The target was oxygen-independent coproporphyrinogen III oxidase from Gammaproteobacteria, possibly a single domain of it.

Target sequence (residues written without a prefix): MLRGLRLSADDALRAELIQQLMCQGRADVAALAQRHAIDFATYFHDELQALAPLCADGLADYRDGTIQATARGRPLLRLIAMCFDRYLRQPAQPAPYSRAI

Starting antibody Fv (heavy chain H: and light chain L:, each numbered sequentially): VH: DVQLQESGPSLVKPSQTLSLTCSVTGDSSNLILWSWIRKFPGNRLEYMGYVDFAGYVEYNPSLKSRISITRDTSKNQYYLDLNSVTTEDTATYYCANLHYGYWGQGTLVTVSA VL: DIVLTQSPATLSVTPGNSVSLSCRASQSVSSYLHWYQQKSHESPRLLIKAASTRLSGIPSRFSGSGSGTDFTLSINSVETEDFGMYFCQQSLVSPPTFGGGTKLEIK

A model of the two together, with the target as the first chain:
């Protein structure tokens, strides 16, 4: 192994969320937040701003502690899940939004 | 330009429910979550909880049995209910959007017999 | 809960001098550490997000540094308008918590 990768707690959290969405079409974000001891909407503020128009377009539902794809959104699971990929979301964005309060 | 303003009673008796309203004015279309924070005598700040654009709530565990945060999006208002108050709940209460750093002016609530 | 310990509790400074305020977390908060200023009878004002990102409209004499458990707010050439309370706040671990504050006062 020429170079090892180290996964931060943030990387692990995001991977868990993305995997739930990709594999199940839904994520129990209340349980995820509780297991990782985070405030979900504060932690993922910028990601939820990206998700909001997908919800408005009827591709995803975010309610009752769950994010899930609708029937219309199931073909676009990768689009929904990529809202939570740090490496796709953060290049060149004006600073202070990510996990700021 | 966004403004937040707290309103509600300034005096509440022990064992009653403290109920506050946060009214949001101006262009708030970018705001997706609203938090309640209180400042005790002696300058200690405590995060109480939030509600987001989809109605998801998260509460400080220390308050979980007594707190409720709700919203009325048609009025652009956000509500705090804190049940069974004691004198230890005396504080200045703020509503805020913490991501952008928007805070209301704060309202002092005194819990006293 | 993550405890944020701010030091010193009170810092007396002559305007024009530079100061550093410390915030130490009881466990790593990565870069999820934010700085506020609060003057008497005012609401908190967000100065620095994510350890080092200064908000728009905040004077360049304010800067933040650190990661993990040790964080510093620096004020170069303190102005008379800078006196007041300074708080740190973490948003990594639920529940979010605030430090006890540092009072910056005129010497």
């Amino acid at each position: 192994m020429l170079r090892g990768l180290r996964l931060s707690a943030d990387d692990a959290l995001r991977a868990e969320l993305i995997q739930q969405l990709m594999c199940q079409g839904r994520a129990d974000v209340a349980a995820l937040a509780q297991r990782h001891a985070i405030d979900f909407a504060t932690y993922f503020h910028d990601e939820l701003q990206a998700l909001a128009p997908l919800c408005a377009d009827g591709l995803a539902d975010y309610r009752d502690g769950t994010i899930q794809a609708t029937a219309r959104g199931r073909p676009l699971l990768r689009l929904i899940a990529m809202c939570f990929d740090r490496y796709l979301r953060q290049p060149a964005q004006p600073a202070p939004y990510s996990r700021a309060i | 330009d966004v403004q937040l303003q707290e309103s509600g009673p300034s005096l509440v008796k022990p064992s009653q429910t403290l109920s506050l309203t946060c009214s949001v004015t101006g262009d708030s279309s970018n705001l997706i979550l609203w938090s309640w924070i209180r400042k005790f005598p002696g300058n200690r700040l405590e995060y109480m909880g939030y509600v987001d654009f989809a109605g998801y709530v998260e509460y400080n565990p220390s308050l979980k049995s007594r707190i409720s945060i709700t919203r009325d999006t048609s009025k652009n208002q956000y509500y705090l209910d804190l049940n069974s108050v004691t004198t230890e709940d005396t504080a200045t209460y703020y509503c805020a959007n913490l991501h952008y750093g928007y805070w209301g002016q704060g309202t002092l609530v005194t819990v006293s017999a | 809960d993550i405890v944020l310990t701010q030091s010193p509790a009170t810092l007396s400074v002559t305007p024009g001098n530079s100061v550093s305020l410390s915030c130490r977390a009881s466990q790593s908060v990565s870069s999820y550490l934010h700085w506020y200023q609060q003057k008497s009878h005012e609401s908190p004002r967000l100065l620095i997000k994510a350890a080092s990102t200064r908000l728009s409209g905040i004077p360049s004499r304010f800067s933040g540094s650190g990661s993990g458990t040790d964080f510093t707010l620096s004020i170069n050439s303190v102005e008379t308008e800078d006196f007041g309370m300074y708080f740190c706040q973490q948003s990594l671990v639920s529940p979010p918590t605030f430090g006890g504050g540092t009072k910056l006062e005129i010497k």

All structures and binding outcomes here were computed, and none was checked by experiment.

The first variant was L:Ala50Ile/L:Ser94Met. L:Ala50, in CDR-L2, had no stable contact with the target, while L:Ser94, in CDR-L3, lay against Asp39 and shared a main-chain hydrogen bond with Ala37. Our model suggested that the pair hindered recognition of the target. No reliable pose emerged, and the starting design remained the baseline. Methionine may have been too bulky beside the target's loop, but the two swaps could not be judged separately.

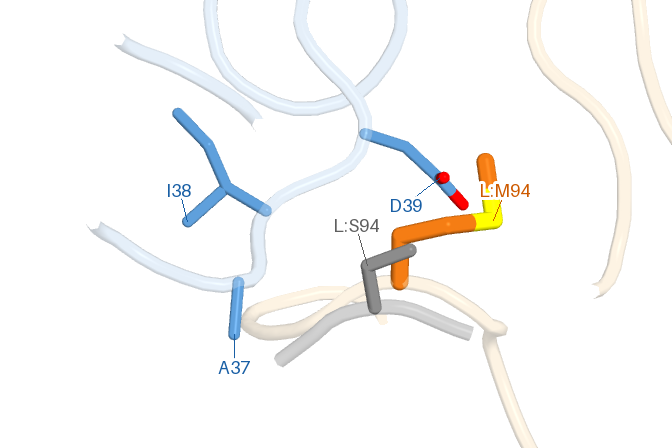
L:Ser94Met laid onto the baseline pose near Ala37, Ile38 and Asp39, with the old side chain gray, the new one orange and target residues blue. Here and below, any dashes link polar atoms that lie close in one sampled model; the text goes by what most predictions agree on, which may be fewer bonds.

L:Lys49Val changed a framework residue that made no lasting contact with the target. Given this swap, the variant was expected to fall short of the baseline in binding. The model could not place it with confidence, and the swap was dropped. The contacts did not explain the loss.

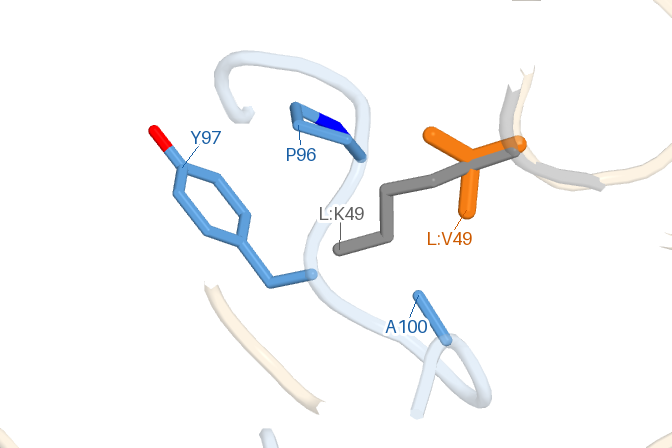
L:Lys49Val laid onto the baseline pose, with the target's Pro96, Tyr97 and Ala100.

H:Asp52Leu replaced a CDR-H2 aspartate that hydrogen-bonded to Tyr62, on a target strand, and rested against it. The binder bearing this swap was predicted to engage the target less tightly than the baseline did. It had no dependable pose and was set aside. Leucine resembles aspartate in shape but its side chain cannot accept a hydrogen bond, so the polar link to Tyr62 probably mattered.

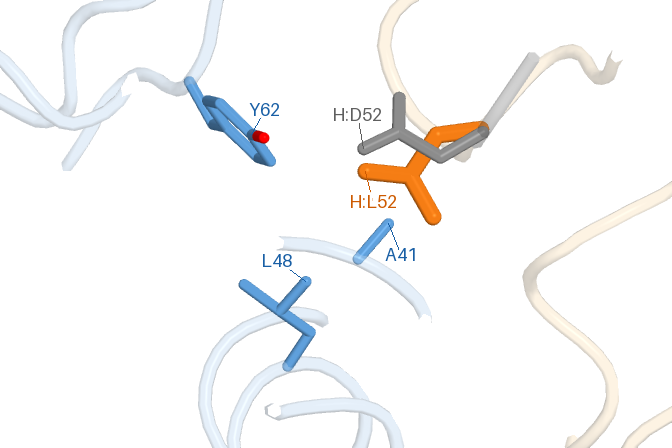
H:Asp52Leu with Ala41, Leu48 and Tyr62.

In L:Ser30Arg/L:Val93Ala, the CDR-L1 serine had no regular partner on the target and the CDR-L3 valine only grazed Ala37. Our model suggested that these swaps enhanced recognition, and the variant became the baseline. L:Arg30 hydrogen-bonded to Tyr43 and packed against it, while L:Ala93 brushed Ala37, Ile38 and Asp39.

The pose also shifted. H:Leu33 now met Thr42, H:His99 hydrogen-bonded to Asp46, and L:Ser91 formed a backbone hydrogen bond with Thr42. In exchange, H:Tyr50 lost its bond to the Ala41 backbone, H:Tyr56 left Tyr62, and L:Pro96 eased away from Asp39. Arginine's reach and flat, hydrogen-bonding tip plausibly suited Tyr43, though this variant could not divide the credit between the swaps.

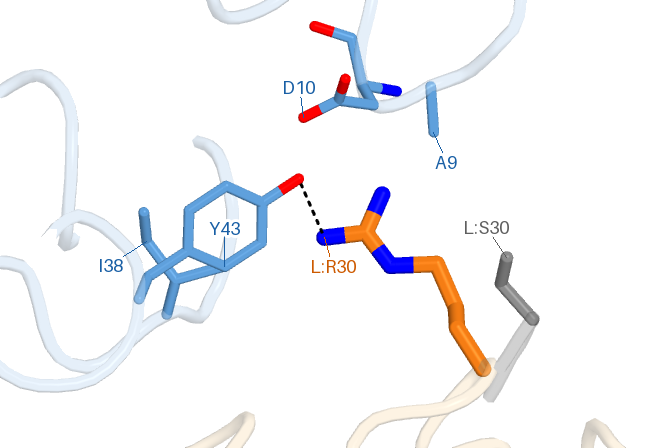
L:Ser30Arg with Ala9, Asp10, Ile38 and Tyr43.

H:His99Ala trimmed a CDR-H3 residue that lay against His45 and hydrogen-bonded to Asp46, both in a target helix. With alanine there, the variant was expected to bind less well than the baseline, and it was not kept. H:Ala99 still touched His45, but the bond to Asp46 was gone, the pose moved, and H:Leu33 lost Thr42. The imidazole ring seemed to provide a polar anchor that a methyl group could not.

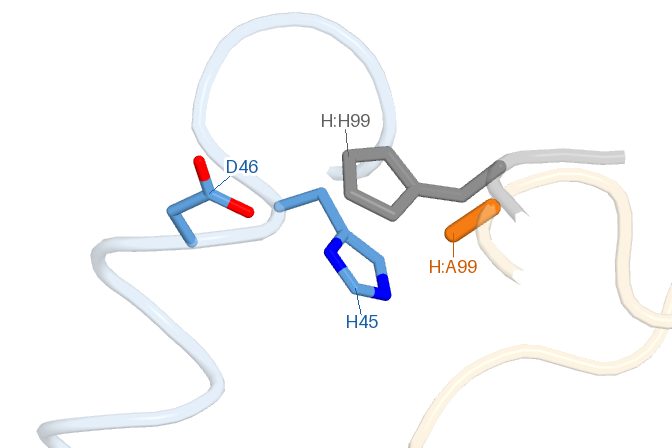
H:His99Ala with His45 and Asp46.

L:Arg30Ala removed the side chain that both packed against Tyr43 and hydrogen-bonded to it. This binder was predicted to engage the target far less tightly than the baseline did. No convincing pose was found, and the arginine stayed. Because L:Ala93 was still present, the result showed that it could not sustain the earlier gain beside an alanine at L:30. The shifted pose probably depended on arginine's hold on Tyr43.

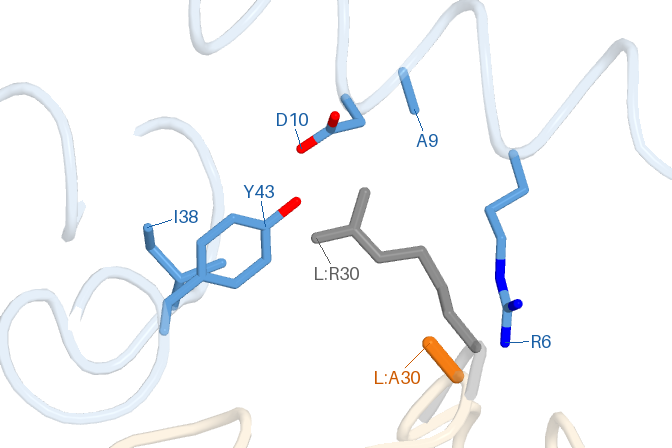
L:Arg30Ala with Arg6, Ala9, Asp10, Ile38 and Tyr43.

H:Leu33Tyr/H:Tyr50Trp enlarged two residues facing the same patch. H:Leu33, in CDR-H1, sat against Ala41, Thr42 and His45, and H:Tyr50, in CDR-H2, contacted Asp39 and Ala41 and hydrogen-bonded to Asp39. Our model suggested that the pair severely hindered recognition. The variant lacked a reliable pose and was discarded. Two larger side chains may have crowded Ala41, and tryptophan lacks the hydroxyl that likely bonded to Asp39, but either swap alone could have been responsible.

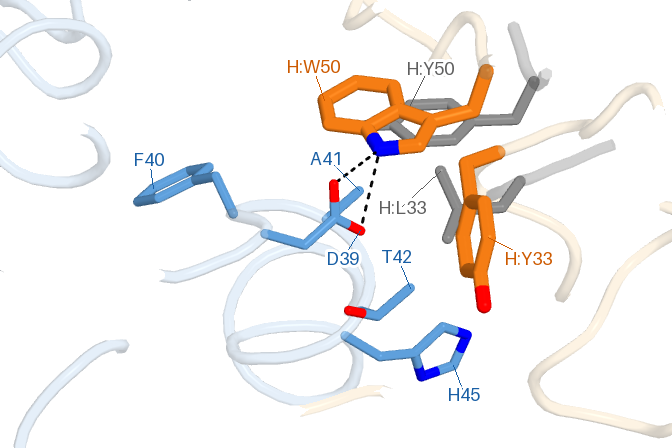
H:Leu33Tyr/H:Tyr50Trp with Asp39, Phe40, Ala41, Thr42 and His45.

H:Asn30Arg/L:Arg30Lys altered the first CDR of each chain. H:Asn30 only skimmed His45 and Gln49, whereas L:Arg30 held Tyr43 by packing and a hydrogen bond. Given these swaps, the variant was expected to fall short of the baseline, which stayed in place. H:Arg30 made a backbone hydrogen bond with Gln49, but L:Lys30 merely brushed Ala9 and Tyr43. Positive charge alone apparently did not reproduce arginine's grip, although the heavy-chain swap may also have contributed to the decline.

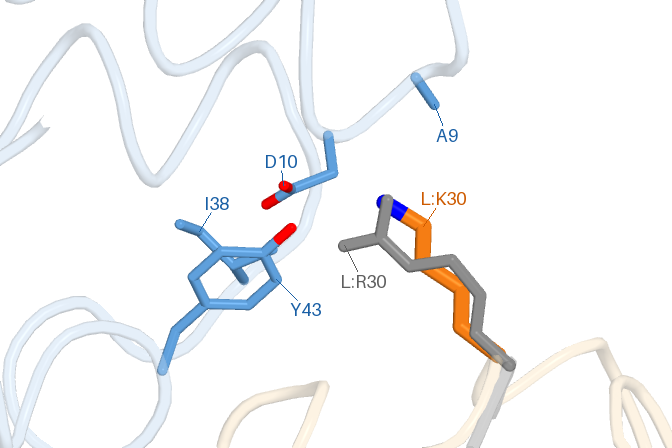
L:Arg30Lys with Ala9, Asp10, Ile38 and Tyr43.

H:Asp52Tyr put an aromatic ring in place of the aspartate that hydrogen-bonded to Tyr62. The resulting binder was predicted to engage the target much less tightly than the baseline did. It could not be placed with any certainty and was dropped. Tyrosine can hydrogen-bond, but its hydroxyl lies much farther from the backbone. Together with the leucine result, this suggested that the site needed a short, polar side chain.

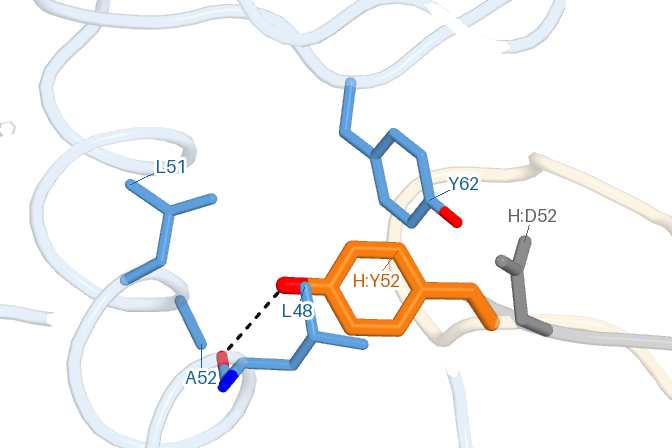
H:Asp52Tyr with Leu48, Leu51, Ala52 and Tyr62.

H:Phe53Pro replaced the CDR-H2 ring that nestled against Leu48, Ala52, Cys55 and Tyr62. Our model suggested that this swap greatly hindered recognition. It yielded no trustworthy pose, and phenylalanine was retained. Proline was probably too small to cover this largely hydrophobic patch between helix and strand, and its constrained backbone may also have distorted the loop.

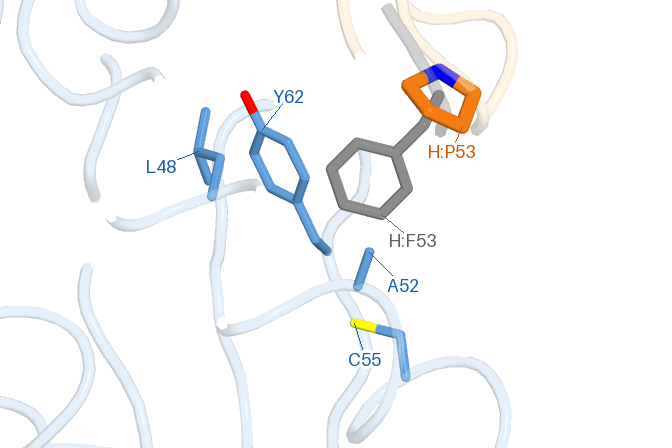
H:Phe53Pro laid onto the baseline pose, with Leu48, Ala52, Cys55 and Tyr62.

H:Tyr100His changed a CDR-H3 residue that leaned on His45 and hydrogen-bonded to Gln49. With this swap, the variant was expected to roughly equal the baseline in binding, so the baseline stood. H:His100 made only glancing contact with those two residues, and H:Leu33 lost Thr42. However, H:His99 gained a hydrogen bond to His45, and L:Arg30 reached Asp10 to pack against it and form a salt bridge. These gains may have offset the losses.

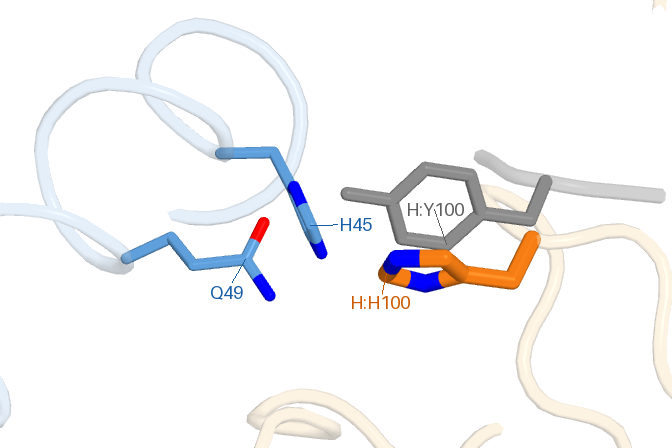
H:Tyr100His with His45 and Gln49.

L:Leu92Asp introduced a charge into CDR-L3, where the leucine lay against Ile38 and Tyr43 and shared a main-chain hydrogen bond with Asp39. The binder bearing it was predicted to engage the target far less tightly than the baseline did. No credible pose remained, and the swap was rejected. A carboxylate was likely costly to bury against these hydrophobic side chains, and nearby Asp39 may have repelled it.

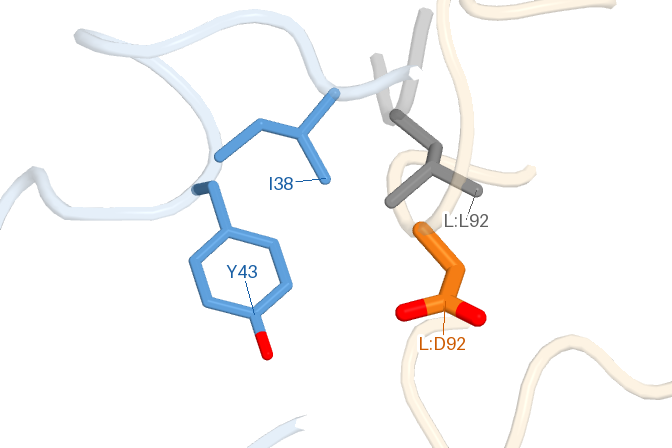
L:Leu92Asp with Ile38 and Tyr43.

L:Pro96Leu changed a CDR-L3 proline that by then scarcely reached Asp39. Our model suggested that the swap enhanced recognition, and it was carried into the baseline. L:Leu96 packed against Thr42, and H:His99 gained a hydrogen bond to His45. The longer nonpolar side chain probably filled space beside the threonine that proline had left open. The gain came even though H:Glu58 moved close to the similarly charged Asp39.

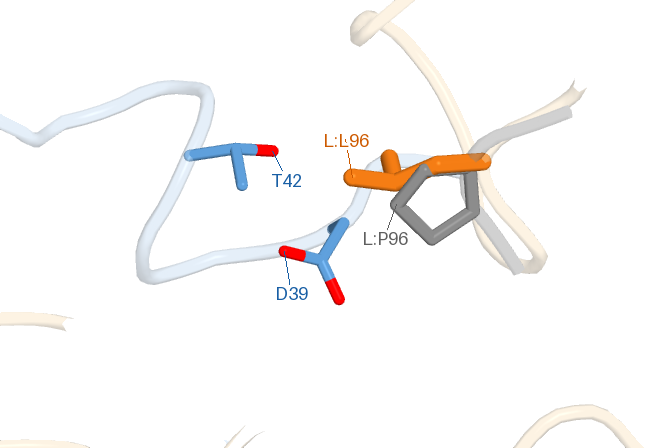
L:Pro96Leu with Asp39 and Thr42.

H:Tyr100Phe removed the hydroxyl from the residue that contacted His45 and hydrogen-bonded to Gln49. Given this swap, the variant was expected to bind about as well as the baseline, and it was not adopted. H:Phe100 only grazed Gln49, while L:Tyr32 gained a hydrogen bond to the Tyr43 backbone. As with histidine, the bond from H:100 to Gln49 appeared dispensable, perhaps because contacts elsewhere compensated.

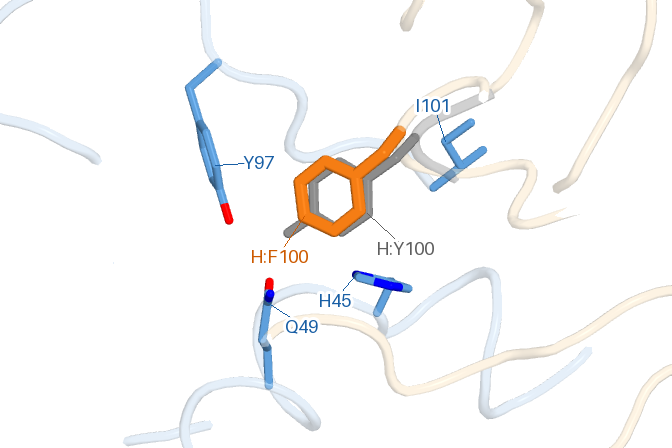
H:Tyr100Phe with the target's His45, Gln49, Tyr97 and Ile101.

L:Leu55Ala shortened a CDR-L2 residue with no persistent target contact. This binder was predicted to engage the target about as tightly as the baseline did, and leucine was kept. The alanine made no stable contact either, consistent with a position outside the working interface.

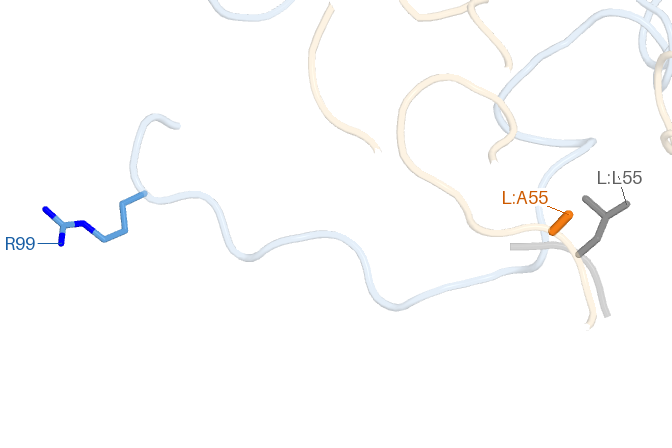
L:Leu55Ala with the target's Arg99.

L:Tyr32Phe took the hydroxyl off a CDR-L1 ring that rested against Tyr43. Our model suggested that this swap improved recognition, and the variant became the baseline. L:Phe32 kept the contact with Tyr43, while L:Ser94 exchanged its packing against Asp39 for a hydrogen bond to it. The ring seemed to be the useful part, and shedding the hydroxyl may have made it easier to bury. The contacts did not show why L:Ser94 responded.

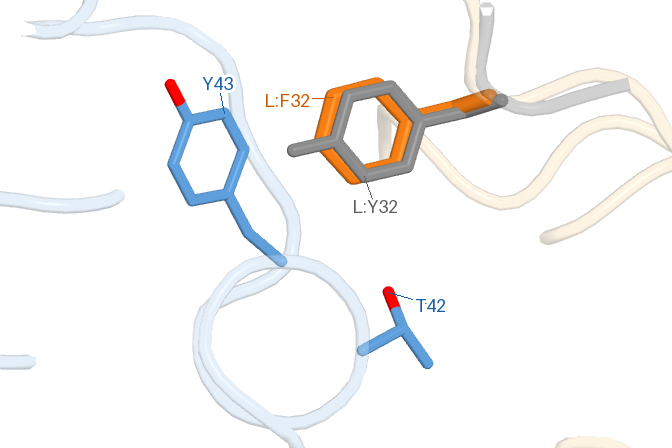
L:Tyr32Phe with Thr42 and Tyr43.

The best design overall carried L:Ser30Arg/L:Tyr32Phe/L:Val93Ala/L:Pro96Leu, with the heavy chain unchanged. Its interface was modelled with confidence, and it was predicted to bind far better than the starting design.

Final sequence: VH: DVQLQESGPSLVKPSQTLSLTCSVTGDSSNLILWSWIRKFPGNRLEYMGYVDFAGYVEYNPSLKSRISITRDTSKNQYYLDLNSVTTEDTATYYCANLHYGYWGQGTLVTVSA VL: DIVLTQSPATLSVTPGNSVSLSCRASQSVRSFLHWYQQKSHESPRLLIKAASTRLSGIPSRFSGSGSGTDFTLSINSVETEDFGMYFCQQSLASPLTFGGGTKLEIK

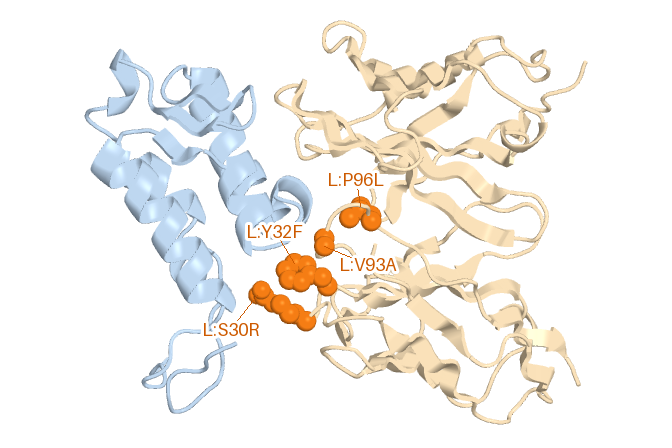
The whole final complex, with the target pale blue, the binder pale orange and the side chains that differ from the start shown as orange spheres.

On the light chain, the predictions favored surrounding Tyr43 with an arginine at L:30 for packing and hydrogen bonding, a phenylalanine at L:32, and a hydrophobic leucine at L:92 that also covered Ile38. They favored leucine over proline at L:96, against Thr42. Backbone hydrogen bonds from L:Ser91 to Thr42 and from L:Leu92 to Asp39, with the bond from L:Ser94 to Asp39, completed this side.

On the heavy chain, they favored a short, polar aspartate at H:52 for Tyr62, a large hydrophobic ring at H:53 for the patch around Leu48, and a hydrogen-bonding histidine at H:99 beside His45 and Asp46. H:Ile32, H:Leu33 and H:Tyr50 lined the surface from Asp39 to Gln49, though none was tested alone. H:100 tolerated other aromatic rings, and L:55 tolerated alanine.

The predictions argued against shrinking L:Arg30 or H:His99, placing an acid at L:92, using leucine or tyrosine at H:52 or proline at H:53, and enlarging H:33 and H:50 together. They also counseled care with residues that made no steady contact, since valine at framework position L:49 was enough to weaken predicted binding.